Student: The target is a bacterial DinB-like domain-containing protein, with this sequence: MAARPSDKEFAAYYARYVSLVPESDVLSALESQIGVIERIARSVSRERETYRYAAGKWSIREVFGHLIDGERVFGHRAFCISRGEAAPLPKFDENAYVAESRYNDCALADLLAEFAGIRHSNLTFLRRLTEEDWQRFGTASDNPVSVRALAFIMAGHVRHHLNVLHASYGVSPAA

The starting design is a 77-residue minibinder: RKVLSENSMTEKEMKAVNLAIRRGFSEGLLAYFNVLFDDGPKSEFDEEHFLRIAEAIREEEGEKDAEAFLSLIREVQ

Modelled complex:
């Protein structure tokens, strides 16, 4: 089980995500999110899937697509760093990625299935990590980050965007 | 096309967050400042958006926290 990262294990920007994960068992939190996302996605009518709360903001489809992008990027960072990768890992330009994505052409159900598939793959990998692996550091976006910090960031990043969907798009989580 | 930093935040946004921290806002309540300042294309603060976020806070955190959020955001304006 990965211990909670200290504040030296991630760039200060990521504190906003790590703070959303009060659990000690981050893998259980990551697994539970598959069902949460499924339930929330099912609550969005087909007509609302392309809704934007303001001009220039992402649609609901694009928010879910961004969760997919994050799962790939943060999962890949965790994978590389756990394997001892010494080279700096690429930055993540989330706006540019969504702009090139065509997520608005994808039904939300298909995006949900894609997220779930990547999350399951990441969980299978993360469950194999040793205590030593969890504590390894690498460089991403010009900042040091540990493998366990990335797991907490993955969980918190999803929670942040569920808060965005609720507060800005009116997509209520089941109370 | 401008590449946005993962840790980018405007001076006004940082002032609001720092003020909330000084006032002892919980981590749960502070998370809603990140909703307000969500990445993606930046837009001006608008009151309809503030009110929607405050309603979500009211549902999740309670009336006192929702009013504390609104009061602080209006003060920073």
């Amino acid at each position: 089980m990965a211990a909670r990262p200290s504040d030296k294990e991630f760039a200060a920007y990521y504190a906003r995500y790590v703070s959303l994960v009060p659990e000690s068992d981050v893998l259980s939190a990551l697994e539970s999110q598959i069902g949460v996302i499924e339930r929330i996605a099912r609550s969005v009518s087909r007509e609302r899937e392309t809704y934007r709360y303001a001009a220039g903001k992402w649609s609901i489809r694009e928010v879910f697509g961004h969760l997919i992008d994050g799962e790939r990027v943060f999962g890949h960072r965790a994978f590389c760093i756990s394997r001892g990768e010494a080279a700096p890992l690429p930055k993540f330009d989330e706006n540019a990625y969504v702009a090139e994505s065509r997520y608005n052409d994808c039904a939300l159900a298909d995006l949900l299935a894609e997220f779930a598939g990547i999350r399951h793959s990441n969980l299978t990998f993360l469950r194999r990590l040793t205590e030593e692996d969890w504590q390894r550091f690498g460089t991403a976006s010009d900042n040091p980050v540990s493998v366990r910090a990335l797991a907490f960031i993955m969980a918190g990043h999803v929670r942040h965007h569920l808060n965005v969907l609720h507060a800005s798009y009116g997509v209520s989580p089941a109370a | 096309r401008k590449v946005l930093s993962e840790n980018s935040m405007t001076e006004k946004e940082m002032k609001a967050v720092n003020l909330a921290i000084r006032r002892g806002f919980s981590e749960g309540l502070l998370a809603y400042f990140n909703v307000l300042f969500d990445d993606g294309p930046k837009s001006e603060f608008d009151e309809e958006h503030f009110l929607r976020i405050a309603e979500a806070i009211r549902e999740e955190e309670g009336e006192k926290d929702a009013e504390a959020f609104l009061s602080l955001i209006r003060e920073v304006q």

How does it sit on the target?

Tutor: Every structure and outcome we discuss comes from computation, not measurement. In the binder's second helix, Y32 rests against target A167, N34 against target R16, and V35 against target N163 and V164. In the following loop, binder D38, D39 and the P41 backbone hydrogen-bond to target H160, Y13 and K57, respectively. In the third helix, binder H49 lies against target Y53 and hydrogen-bonds to target S168, while binder I53, A56, E59 and E60 gather around target H166 and A167.

Student: What does V35M+D39E do to the binder?

Tutor: Predicted affinity decreases sharply. Binder V35 sits against target N163 and V164, and binder D39 bonds to target Y13, close to the target's acidic E94. The variant cannot be placed reliably. Both replacements are longer and may fit poorly, but their effects cannot be separated.

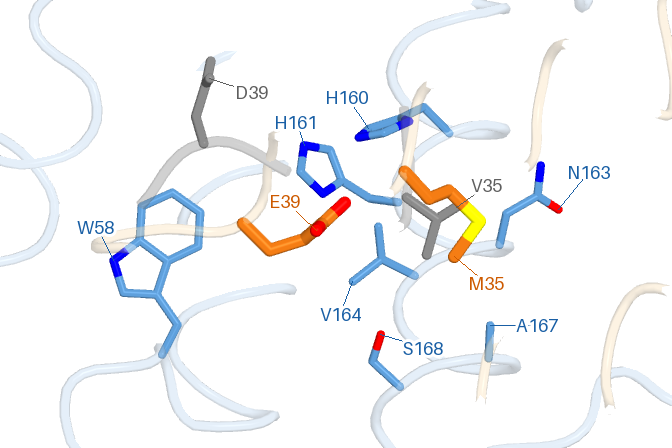
V35M+D39E overlaid on the earlier pose near target H160, N163 and V164, with old side chains gray, new ones orange and target residues blue. Throughout, dashed lines are the polar contacts of just the one model drawn; only those that persist from model to model count as bonds in the text.

Student: What about I53W?

Tutor: It ranks lower than the start. Binder I53 meets target A167, whereas the tryptophan design has no dependable pose. A bulky indole may need more room than this helix surface offers.

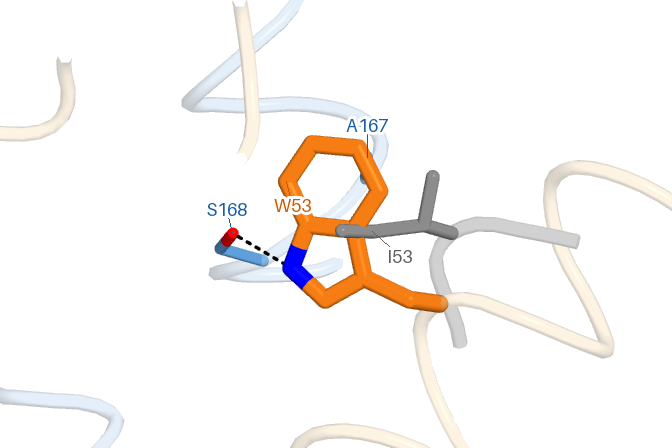
I53W beside target A167 and S168.

Student: And K42E?

Tutor: That is predicted to be damaging. Binder K42 only grazes target K57, and the variant's placement is uncertain. An acid near a lysine might seem attractive, so this faint contact does not explain the loss.

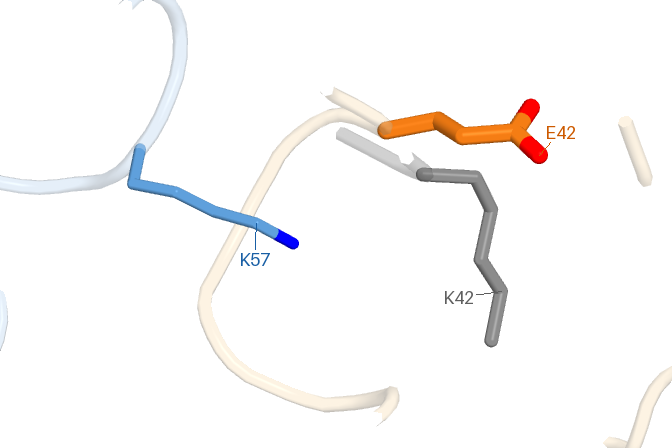
K42E beside target K57.

Student: How does S8E fare?

Tutor: It ranks about level with the start, which remains the current lead. Neither serine nor glutamate at this binder loop position keeps hold of the target.

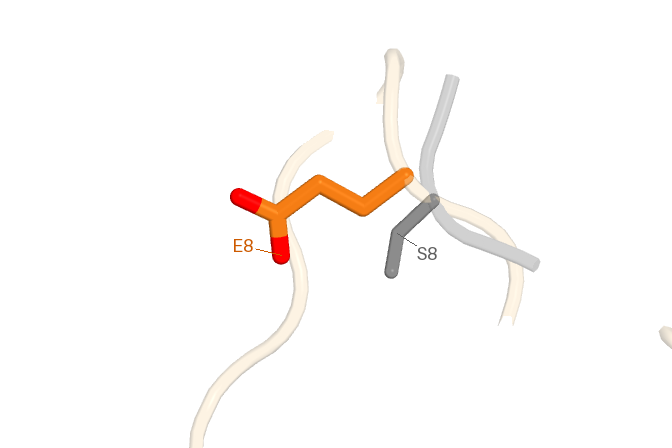
S8E, with no target residue near enough to draw.

Student: What happens with G40S+R52V?

Tutor: The design is inferior by the score. Binder G40 brushes target N95, and binder R52 skims target Y53, A167 and S168. No trustworthy pose emerges afterward. Serine may suit the loop poorly, or arginine's reach may be missed, but neither change is isolated.

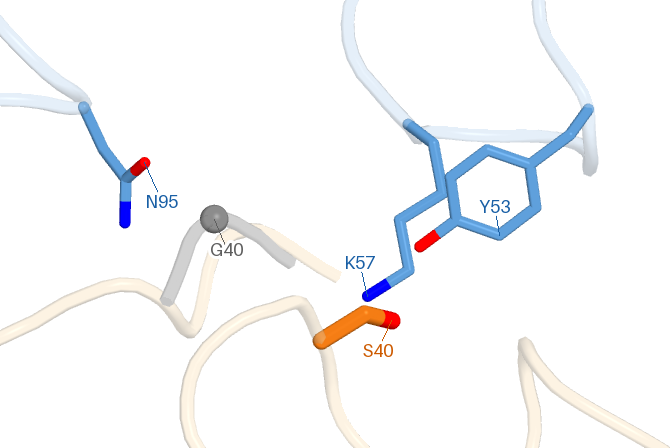
G40S overlaid on the earlier pose, with target Y53, K57 and N95.

Student: And with R22E+N34F?

Tutor: Predicted affinity increases, and both changes enter the current lead. Binder position 22, in the first helix, has no lasting target contact either way. Binder F34 lies against target R16, as the asparagine does, and an aromatic ring may give arginine's flat guanidinium group a broader surface. The gain belongs to the pair, however, and comes despite binder E59 losing its hydrogen bond to target H166.

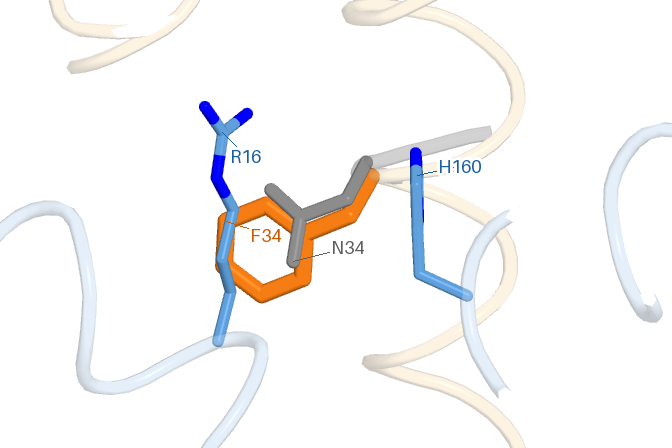
N34F with target R16 and H160.

Student: What does V3F+R52W do?

Tutor: It ranks far lower than the current lead. Binder V3, in the opening loop, has no regular partner, and binder R52 only skims the patch around target A167. With two large aromatics added, the pose is unresolved, so crowding is only a guess.

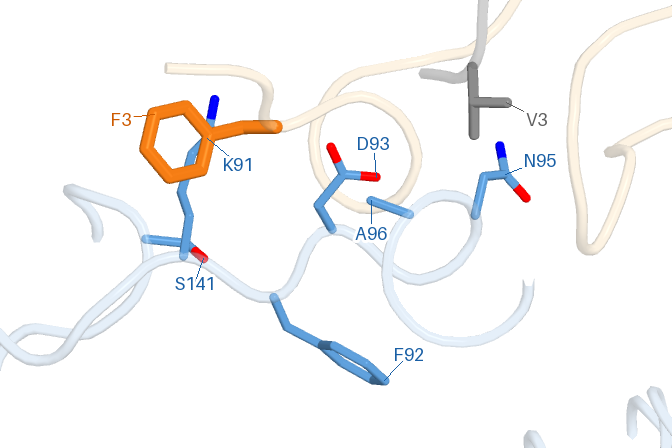
V3F overlaid on the earlier pose, near target K91, F92 and D93.

Student: How about R1S+Y32H?

Tutor: Predicted affinity decreases. Binder position 1 is unengaged before and after, but histidine at 32 gives up tyrosine's contact with target A167. That loss plausibly matters, even though binder D38 gains a hydrogen bond to target Y53 and binder H49 settles against target S168.

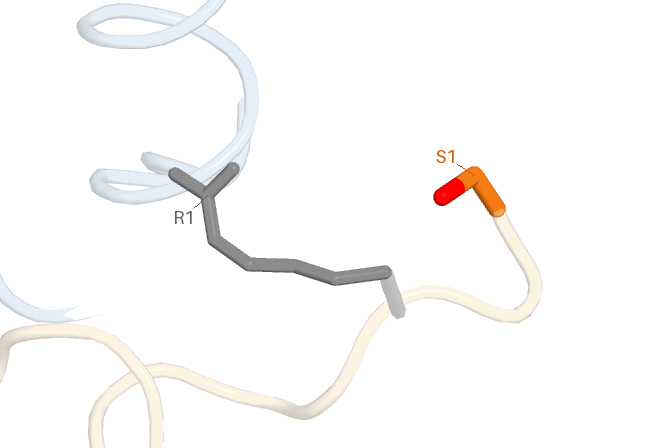
R1S, with the old binder overlaid on the new pose and no target residue in range.

Student: What comes of P41N+H49Y?

Tutor: The pair is predicted to be severely damaging. Binder P41 bonds through its backbone to target K57 and nestles against target W58 and N95, while binder H49 engages target Y53 and S168. The variant has no reliable placement. Proline may hold the loop in shape, and tyrosine may be too long to reproduce histidine's hydrogen bond.

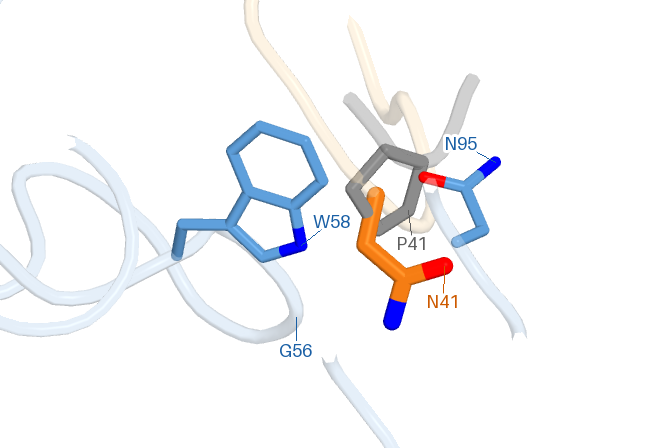
P41N with target G56, W58 and N95.

Student: And D38L+G40Y?

Tutor: It is far inferior by the score. Binder D38 hydrogen-bonds to target H160, which a leucine side chain cannot do. Binder G40 lightly touches target W58, E94 and N95, where tyrosine might be too large. Both explanations are tentative, since the new pose is uncertain.

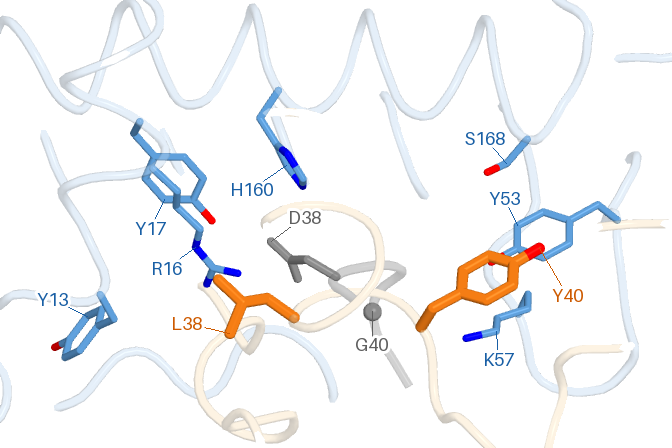
D38L+G40Y overlaid on the earlier pose, with target residues including Y53, K57 and H160.

Student: Where does V35A+K42E land?

Tutor: It ranks much lower. Alanine at binder position 35 keeps target V164 but no longer reaches N163, and position 42 still just grazes target K57. Binder Y32 and E59 gain hydrogen bonds to target H166, and binder I53 gains contact with target A167, without rescuing the design. Thinner packing may contribute, but K42E alone already lowers the starting design's rank.

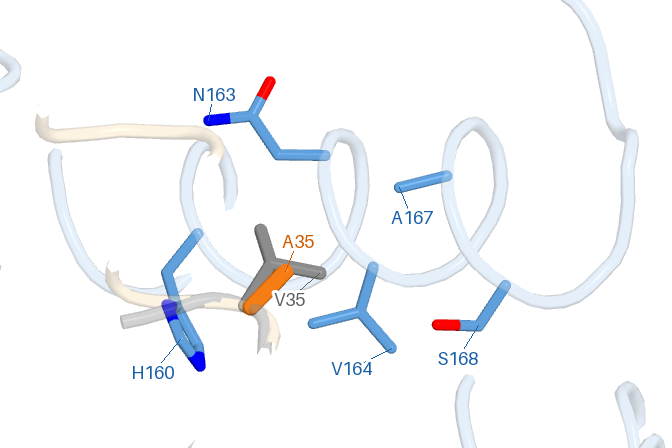
V35A with target H160, N163 and V164.

Student: How does P41I+H49S compare?

Tutor: Predicted affinity decreases steeply. In the current lead, binder P41 meets target K57, W58 and N95, and binder H49 meets target Y53 and S168; with the replacements, the binder's position is in doubt. Isoleucine lacks proline's backbone-restraining ring, and serine may be too short to stand in for histidine. Since these positions again change together, either could be responsible.

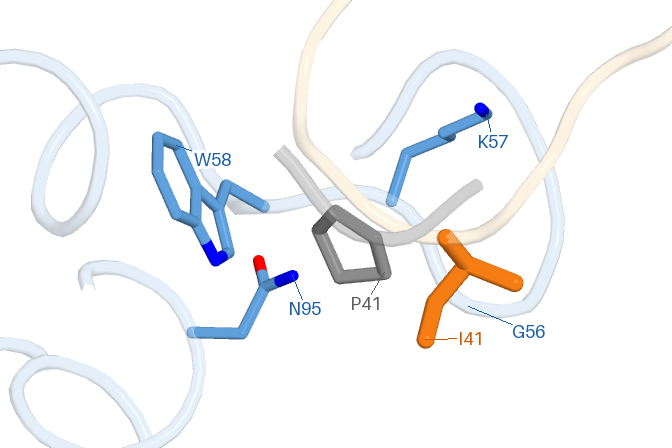
P41I with target G56, K57, W58 and N95.

Student: What about N7Q+E59Q?

Tutor: These changes are predicted to be tolerated, with no clear gain, and are not kept. Binder position 7 loses a faint touch on target Y13, and position 59 stays marginally in contact with target H166. Little appears to depend on either in this pose.

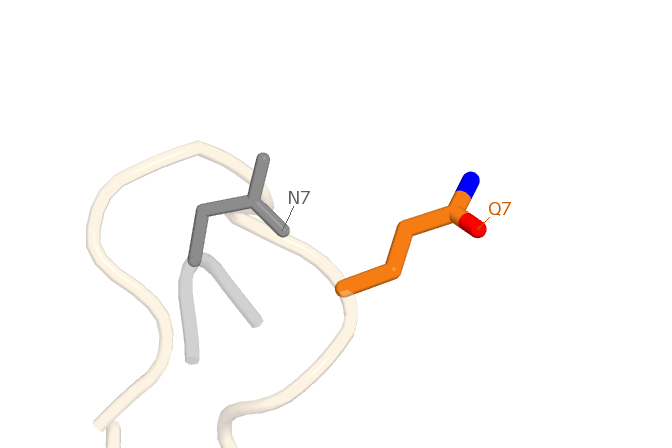
N7Q, with the old binder overlaid on the new pose and no target residue close enough to show.

Student: And F34I+A56L?

Tutor: Predicted affinity is essentially unchanged, so the current lead stays. Binder I34 still meets target R16, while leucine at 56 reaches target H166 as well as A167. The pose shifts, adding contacts from binder D39, H49 and I53 to target V164, S168 and A167, respectively. The changes might offset each other, or both be neutral.

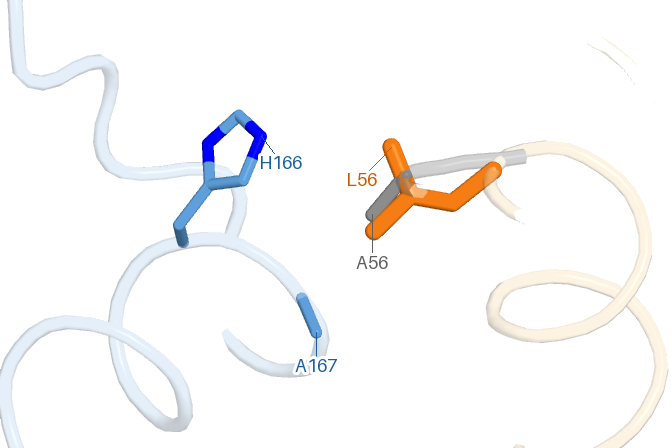
A56L beside target H166 and A167.

Student: What does A56V do?

Tutor: It is predicted to be advantageous and joins the current lead. Binder position 56, in the third helix, rests on target A167 as either alanine or valine. The partner is the same, so the likely benefit is that valine's two extra carbons cover this small nonpolar spot more snugly.

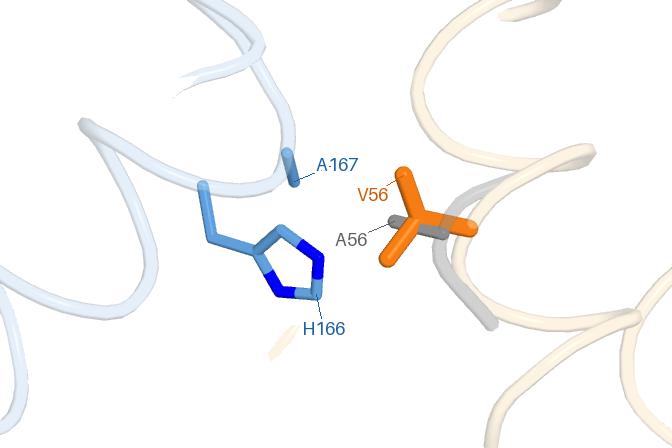
A56V beside target H166 and A167.

Student: How about A31R+G40N?

Tutor: That design is superior by the score and becomes the current lead. Binder position 31, in the second helix, only brushes target L20 and N163 before and after. Where binder G40 merely grazes target N95, N40 lies against target W58 and forms a backbone-to-backbone hydrogen bond with it. The pose also shifts, and binder E6 gains hydrogen bonds to target Y13 and F92 while settling against Y14. Glycine has the same backbone bonding groups, so asparagine may help by favoring a loop shape that aligns them. The contacts point toward position 40, but A31R could share the credit.

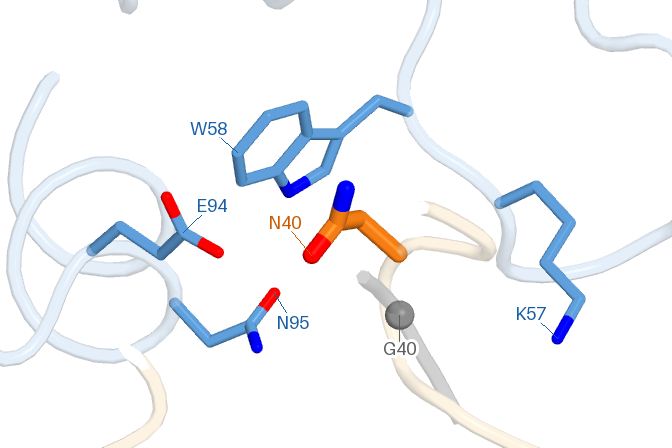
G40N with target K57, W58, E94 and N95.

Student: What happens with S8E+D65N?

Tutor: It ranks about the same, and neither change is carried forward. Binder position 8 gives up a glancing contact with target Y13, and binder N7 also comes away from that ring, apparently at little cost. Binder position 65, in the fourth helix, has no consistent target partner in either form.

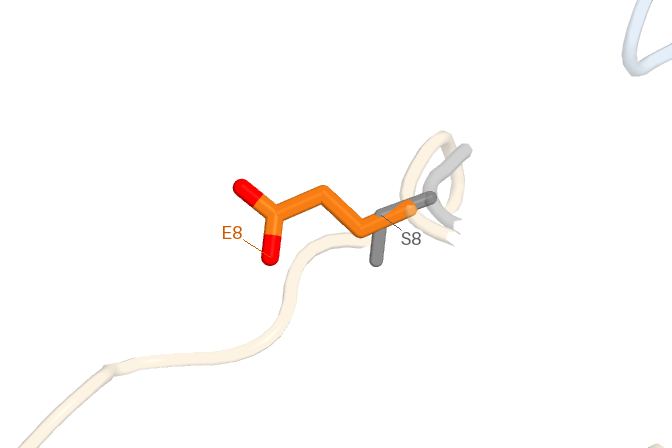
S8E, with no target residue within drawing distance.

Student: And F45Q+L72V?

Tutor: Predicted affinity decreases. Neither binder position, 45 in a loop or 72 in the fourth helix, engages the target before or after. Yet binder E6 loses its packing against target Y14 and its bond to F92, and binder D39 loses a hydrogen bond to target Y53, although binder R31 gains contact with target N163. Replacing two large hydrophobic residues may loosen the binder's own fold and disturb the interface indirectly.

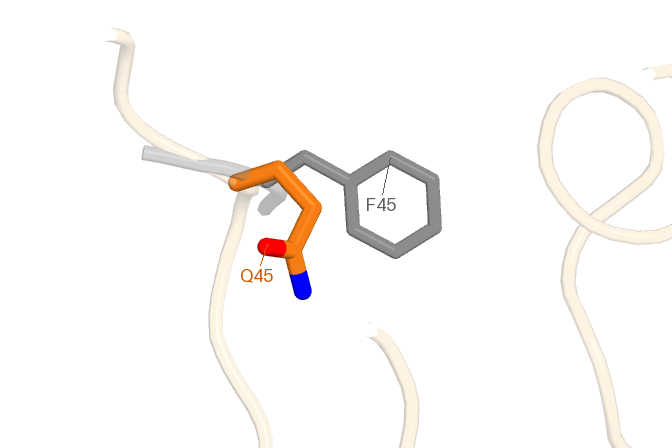
F45Q, with no target residue close enough to appear.

Student: Which design ranks highest overall?

Tutor: The one carrying R22E+A31R+N34F+G40N+A56V: RKVLSENSMTEKEMKAVNLAIERGFSEGLLRYFFVLFDDNPKSEFDEEHFLRIAEVIREEEGEKDAEAFLSLIREVQ

It ranks far higher than the start, and its interface is predicted with confidence.

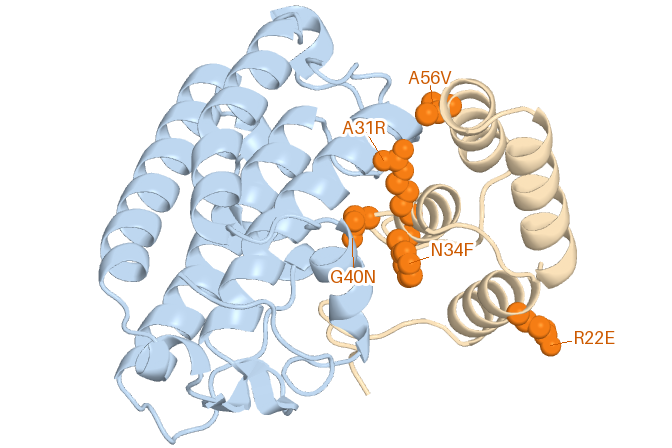
The whole final complex, with the target pale blue, the binder pale orange and the side chains that differ from the start as orange spheres.

Student: So what does this target want from a binder?

Tutor: The predictions favor close, mostly nonpolar packing along the target helix from N163 to S168. Binder V35 covers target N163 and V164, binder Y32, I53 and V56 surround target A167, and binder H49 links target Y53 and S168. Beside target R16, they favor a hydrophobic side chain such as binder F34, though that evidence comes only from paired changes.

The binder's loops supply most of the polar contacts. D38 bonds to target H160, D39 pairs with target K57 and bonds to Y53, and N40 and P41 use their backbones to hold target W58 and K57. Binder E6 forms a salt bridge with target R77 and hydrogen bonds with target Y13, Y14 and F92.

The predictions argue against tryptophan at binder position 53 and glutamate at 42, each damaging alone. Less certainly, since the changes come in pairs, they argue against replacing binder Y32, V35, D38, P41, H49 or R52, and against trimming hydrophobic residues such as F45 and L72 that may support the fold.